Engineer: The target is an acetyltransferase: MDINIRELHTLEEWTQSFEVMKALRTNLSLESYLSLRQVMTQEGYQLFGLYAEGELVSLAGIRLCTNLYNGRHVFIYDLVTSPHHRSHGYGERLLTSIHEYGREQGAVLVALESGVARKDAHRFYEERMGYTRRSYSFRKEI

The starting antibody Fv, numbered sequentially along each chain, is: VH: QVQLVQSGAEVKKPGASVKVSCKAFGYTYTNYKIHWVRQAPGQGLEWVGWISMEDGKTNYAQKFQGRVTMTRDTSISTAYMELSRLRSDDTAVYYCARESPVLGPLPIWGQGTMVTVSS VL: DIQMTQSPSSVSASVGDRVTIACRASESVSYYLNWYQQRPGKAPQLLIYAASRLQLGVPSRFSGSGSGTDFTLTINSLQPEDFATYYCQQDNSSSTTFGGGTKLEIK

Predicted complex (target, then binder):
């Protein structure tokens, strides 16, 4: 069985993906995950899963966006590999497929935000995947 | 700007084999499957199978199992389909197509290769 | 194998008309349904993927809908270049299948 990368569409598929997503979004409840699904997908969010030998091992949550400073681009909201399957290159494999998918859909770049404390993720994006730090992200609760 | 270019038309006798090539231009990745789809004159599209350019694994439609062999040469970005024990009802245009990196749709097609099988 | 049934097999229409083409799967294919246009003498071209997503460069007069077993391709305000054959394709499994096609002819 090969590596398969599929978009997850249905409530059942999203439900089955929760434990992998929770490895990244550690405070996420299943109820919140599924209730947000409808709004997120209406807004253009796409969830992709990488299956290795039929098992879901990695997730990428993205949106095809257009704005004034990035033009047409892919924004990566979520990228996570199951802790049980790390060190097999699945995150890199999935992200590479997302880059090519974006290119096929007219994107000219890929962008994301990573928490300032996530040093392993920063090395992955910069050293393995060739991303460049470009700006600060500022947030304010209102 | 990804393009698939196929080998030229073939005329074969019943019982012979044919090997069609599909060369990819503009690809920087090997993570794709190349599908083969045929179309007999005046007929619809018929899936033959796919080959993974990454690892060479194949999946053939049951109708062609035992008669089709798909191979690839990654050094020249080329996929091949060989069909053996040809019959007159194998007369068709044979297309190659690249699967999207996210499984399913076929956004890029070759120009097609006409294979004619006649006695 | 999942069988894909298209209807009608052909349709005659005029420029400016609205046309609807149906595709039915023998078992659920979820949202894994694609639509292709094939002009005479040309290779097929992807129009719609994942039931309703427009491929890059496809005019907005094309739309797709449905999930599970029943799917529809709609063309609003037909243009001269839309007279072609249309195919649906399921990609829910590692083995894919195409519908029999719908030929759209100028009236």

Analyst: Every structure and binding effect here is computed, not measured.

Engineer: Is the variant with light Tyr31Gln and light Tyr32Trp a weaker or stronger partner for the target?

Analyst: Far weaker, the prediction says. In CDR-L1, light Tyr31 rests against target His9, while light Tyr32 contacts target Arg6 and His9 and hydrogen-bonds to target Glu13 and the Glu7 backbone. Tryptophan lacks the hydroxyl that probably makes those bonds, but the variant has no reliable pose, and either substitution could be responsible.

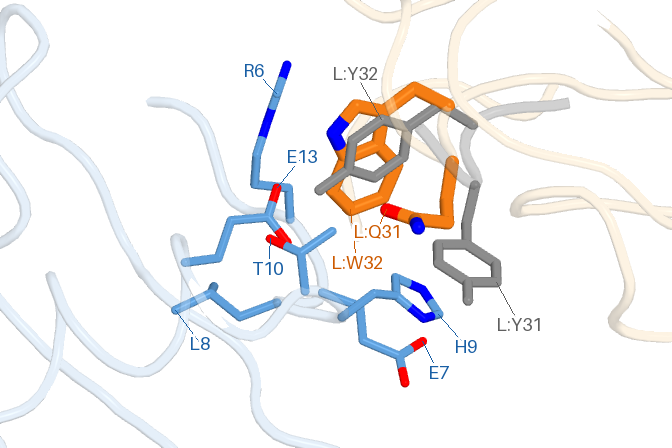
Light Tyr31Gln and Tyr32Trp near target Arg6, Glu7, His9 and Glu13, with old side chains gray, new ones orange and target residues blue. Only one of the repeated predictions is pictured each time, with dashes for its possible hydrogen bonds; the text counts only contacts that most of the models share.

Engineer: What's the likely effect of heavy Tyr29Ser with heavy Tyr32Phe?

Analyst: Likely a loss in binding. In CDR-H1, heavy Tyr29 lies against Thr96 and Glu100 on a target helix, whereas heavy Tyr32 has no steady contact. Losing the ring at 29 is a plausible cause, though the variant cannot be placed with confidence.

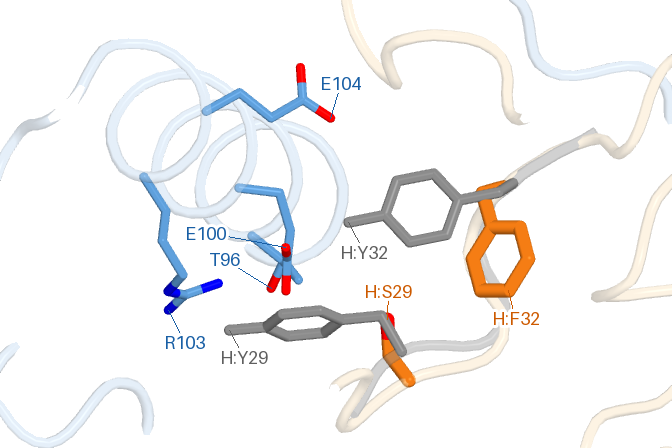
Heavy Tyr29Ser and Tyr32Phe with target Thr96, Glu100, Arg103 and Glu104.

Engineer: Does heavy Trp50Asn with heavy Pro107Asn make a better binder than the working design?

Analyst: No, it's predicted to be much poorer. Heavy Trp50 in CDR-H2 has no stable target contact, and heavy Pro107 in CDR-H3 only grazes target Glu104, so contacts don't explain it. The new pose is uncertain; perhaps these residues support the loops' shapes.

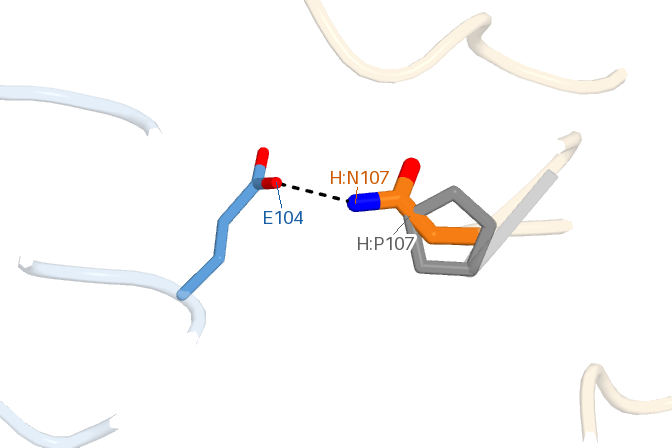
Heavy Pro107Asn beside target Glu104.

Engineer: Is the variant with heavy Pro101Asp and light Asp91Tyr weaker or stronger?

Analyst: Much weaker, by prediction. Heavy Pro101 in CDR-H3 sits against target Ser97, Glu100 and Glu104, and light Asp91 in CDR-L3 hydrogen-bonds through its backbone to target Arg6. Those glutamates might repel an aspartate, but without a trustworthy pose or separate variants, that remains an inference.

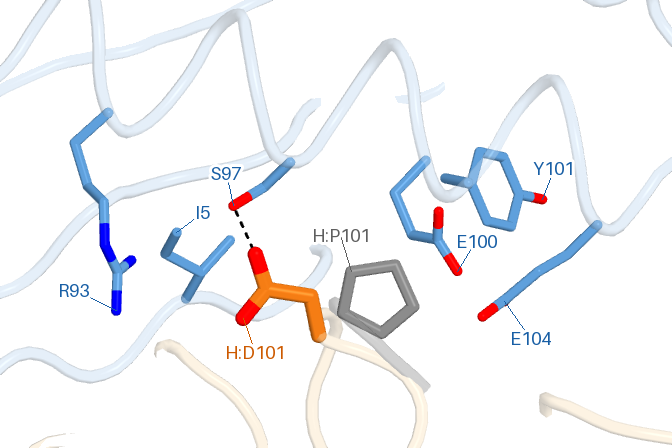
Heavy Pro101Asp among target Ser97, Glu100, Tyr101 and Glu104.

Engineer: What should I expect from heavy Asn31Tyr with light Tyr32His?

Analyst: A predicted gain in binding, so both enter the working design. Heavy Asn31 touches only target Arg93, while the larger tyrosine also reaches target Thr96. Light His32 gives up the tyrosine's contacts with target Glu7, His9 and Glu13, but stays against target Arg6 and now hydrogen-bonds to it. Either the wider helix coverage or the new bond could contribute.

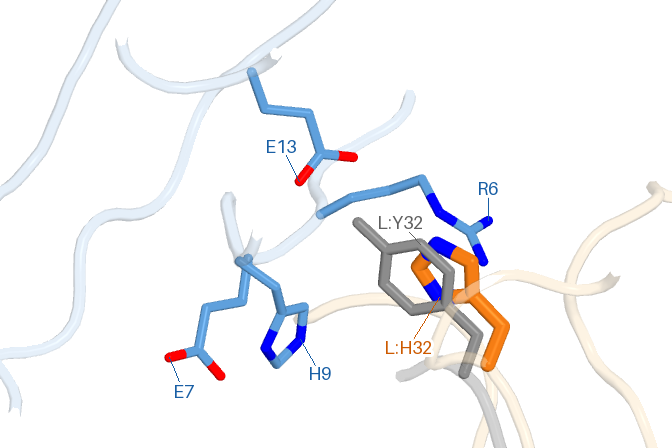
Light Tyr32His with target Arg6, Glu7, His9 and Glu13.

Engineer: Is the version with heavy Val102Pro and light Arg53Asn a better binder than that?

Analyst: No, it's computed to be far poorer. Heavy Val102 makes hydrophobic contact with target Phe48 and Tyr101. Light Arg53 in CDR-L2 forms a salt bridge with target Glu7 and leans on target Gln46. No dependable pose emerges, but proline may distort CDR-H3, and asparagine cannot supply the charge.

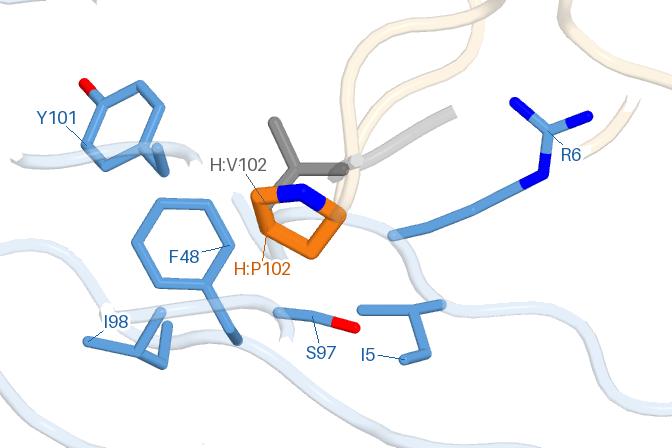
Heavy Val102Pro near target Ile5, Phe48 and Tyr101.

Engineer: Does light Thr96Ser make a weaker or stronger partner?

Analyst: Neither, as modelled. Neither side chain at this CDR-L3 position holds a target contact, so the methyl group seems unimportant. The working design keeps threonine.

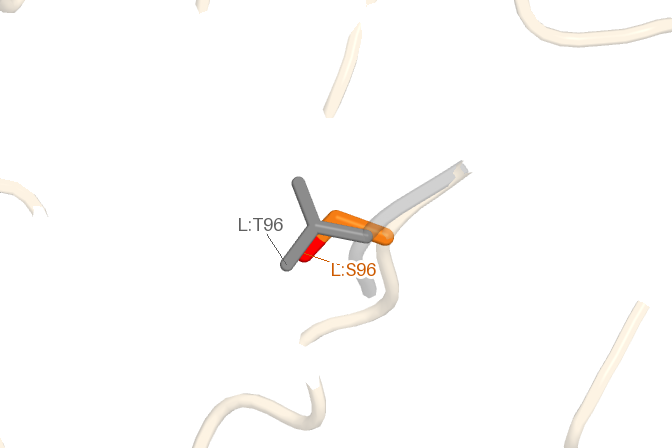
Light Thr96Ser, with no target residue close enough to be drawn.

Engineer: What's the likely effect of heavy Tyr31Asp?

Analyst: Likely a loss in binding. Aspartate forms a salt bridge with target Arg93 but no longer reaches target Thr96. Elsewhere, heavy Val102 picks up target Ile5. This round suggests that a ring spanning both helix residues is worth more than the charge pair.

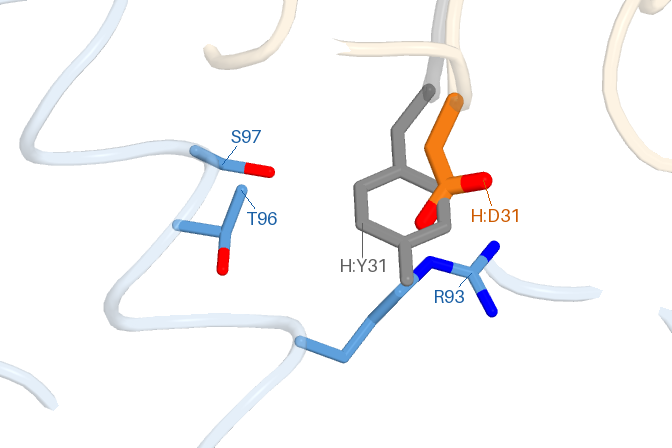
Heavy Tyr31Asp with target Arg93, Thr96 and Ser97.

Engineer: Does heavy Tyr31Phe with light Arg53His bind better than the working design?

Analyst: No, it's predicted to bind less well. Phenylalanine still covers target Arg93 and Thr96, and heavy Val102 again gains target Ile5. Light His53, shorter and mostly uncharged, loses the salt bridge and merely brushes target Glu7, His9 and Gln46. That looks the likelier cause, although the missing tyrosine hydroxyl may also matter.

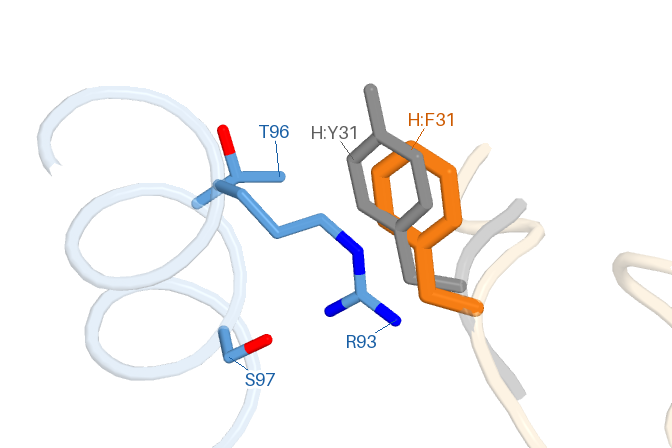
Heavy Tyr31Phe with target Arg93, Thr96 and Ser97.

Engineer: Is the heavy Leu103Asp variant a weaker or stronger partner?

Analyst: Stronger, the prediction indicates, and it becomes the working design. This CDR-H3 position keeps its backbone-to-backbone hydrogen bond with Ile5 on a target strand. Aspartate trades leucine's contact with target Arg6 for target Asn4 and Ile5, and adds a hydrogen bond to the Ile5 backbone. Heavy Val102 also meets target Ile5, while heavy Ser100 loses its bond to target Glu104. A short polar side chain may suit the strand's exposed backbone.

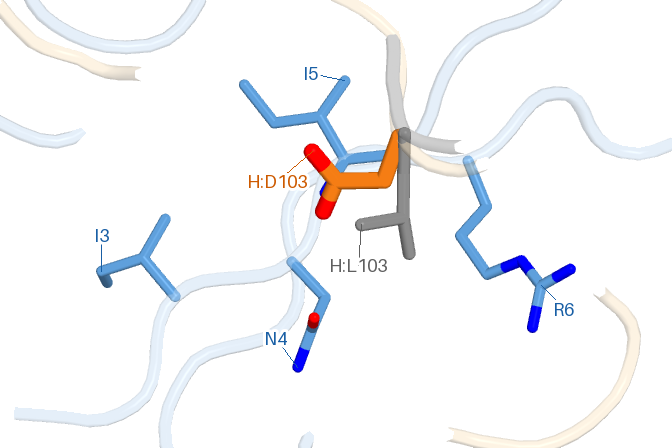
Heavy Leu103Asp along target Ile3, Asn4, Ile5 and Arg6.

Engineer: What's the likely effect of heavy Tyr29Trp with heavy Arg98Tyr?

Analyst: An expected loss in binding. In the working design, heavy Tyr29 now also touches and hydrogen-bonds to target Ser97; tryptophan retains only target Thr96 and Glu100. Heavy Arg98 in CDR-H3 forms salt bridges with target Glu100 and Glu104, where tyrosine offers just a hydrogen bond to Glu104.

Heavy Ser100 and light Tyr49 gain hydrogen bonds to target Glu104 and Gln105, respectively, but heavy Tyr31, Lys57 and Pro101 lose their respective contacts with target Thr96, Asp2 and Tyr101. The acidic patch probably prefers a positive partner, though neither substitution is isolated.

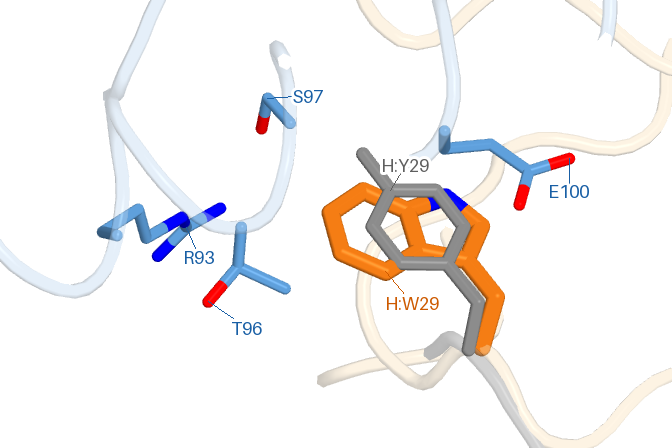
Heavy Tyr29Trp with target Arg93, Thr96, Ser97 and Glu100.

Engineer: Is the version with heavy Asp55Asn and light Gln55Asn a better binder?

Analyst: Yes, it's predicted to be better, and both carry forward. In CDR-H2, heavy Asp55 hardly reaches target Met1, whereas asparagine, which can donate a hydrogen bond, bonds to its backbone. In CDR-L2, light Asn55 preserves glutamine's hydrogen bond to target Gln105, and the light Leu56 backbone gains one to the same residue. The shorter amide may draw that loop closer, but the credit can't be divided.

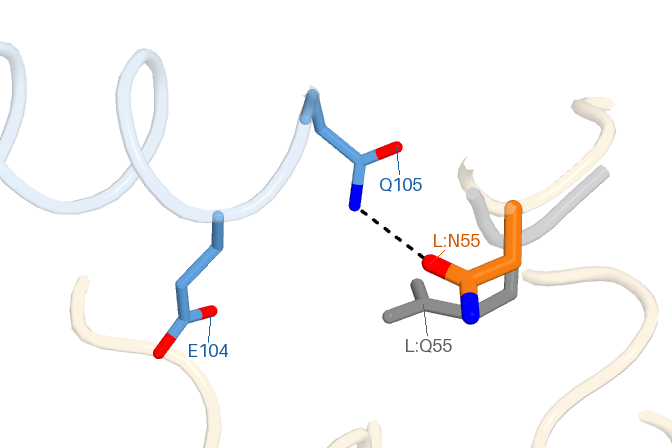
Light Gln55Asn beside target Glu104 and Gln105.

Engineer: Is the light Asp91Ser variant weaker or stronger?

Analyst: Apparently neither, as computed. Light Asp91 now has both a backbone hydrogen bond and a salt bridge to target Arg6, and serine keeps neither. Heavy Ser100 regains its bond to target Glu104, which may compensate, or the lost contacts may contribute little. Aspartate stays.

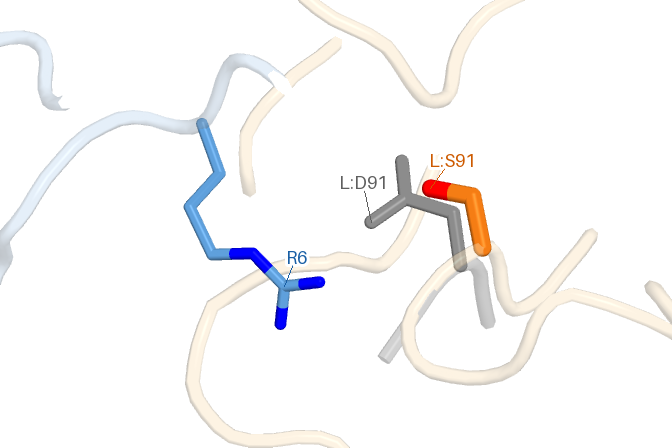
Light Asp91Ser beside target Arg6.

Engineer: What's the likely effect of light Arg53Thr with light Asn55Asp?

Analyst: Likely a large loss in binding. Light Thr53 loses the salt bridge to target Glu7 and the contact with target Gln46. Light Asp55 still hydrogen-bonds to target Gln105, but light Leu56 loses its bond there, and light Tyr49 no longer rests against target Tyr101 and Gln105. Light Tyr31 does gain target Thr10. Together, the substitutions seem to loosen CDR-L2's hold.

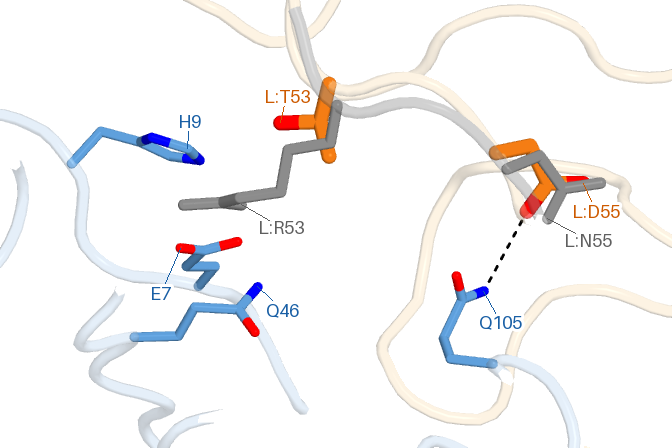
Light Arg53Thr and Asn55Asp with target Glu7, His9, Gln46 and Gln105.

Engineer: Which design ranks best overall?

Analyst: The one with heavy Asn31Tyr, Asp55Asn and Leu103Asp, plus light Tyr32His and Gln55Asn. It has a confidently modelled interface and is predicted to bind far better than the start: VH: QVQLVQSGAEVKKPGASVKVSCKAFGYTYTYYKIHWVRQAPGQGLEWVGWISMENGKTNYAQKFQGRVTMTRDTSISTAYMELSRLRSDDTAVYYCARESPVDGPLPIWGQGTMVTVSS VL: DIQMTQSPSSVSASVGDRVTIACRASESVSYHLNWYQQRPGKAPQLLIYAASRLNLGVPSRFSGSGSGTDFTLTINSLQPEDFATYYCQQDNSSSTTFGGGTKLEIK

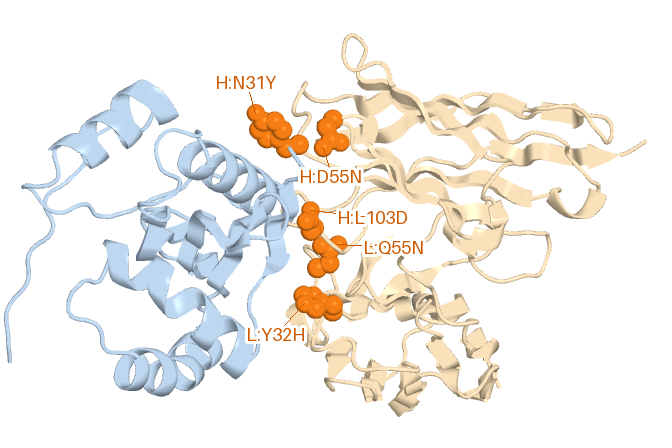
The whole final complex, with the target pale blue, the binder pale orange and side chains that differ from the start as orange spheres.

Engineer: What does this target want from a binder?

Analyst: Along the target helix from Arg93 to Gln105, the predictions favor tyrosines at heavy 29 and 31, proline at heavy 101, and a positive charge at heavy 98 facing the glutamates. They favor a compact hydrophobic residue at heavy 102 against target Ile5, Phe48 and Tyr101, and aspartate at heavy 103, whose backbone pairs with target Ile5. The preferred design also has light Arg53 at target Glu7, light His32 at target Arg6, light Tyr49 against target Tyr101, and neutral amides at heavy 55 and light 55 for target Met1 and Gln105. Light 91 and 96 tolerate serine.

The predictions argue against aspartate at heavy 31, despite its salt bridge. Every variant lacking light Arg53 also fares worse, as do those replacing heavy Trp50 or adding or removing a CDR-H3 proline, though all of that evidence comes from paired substitutions.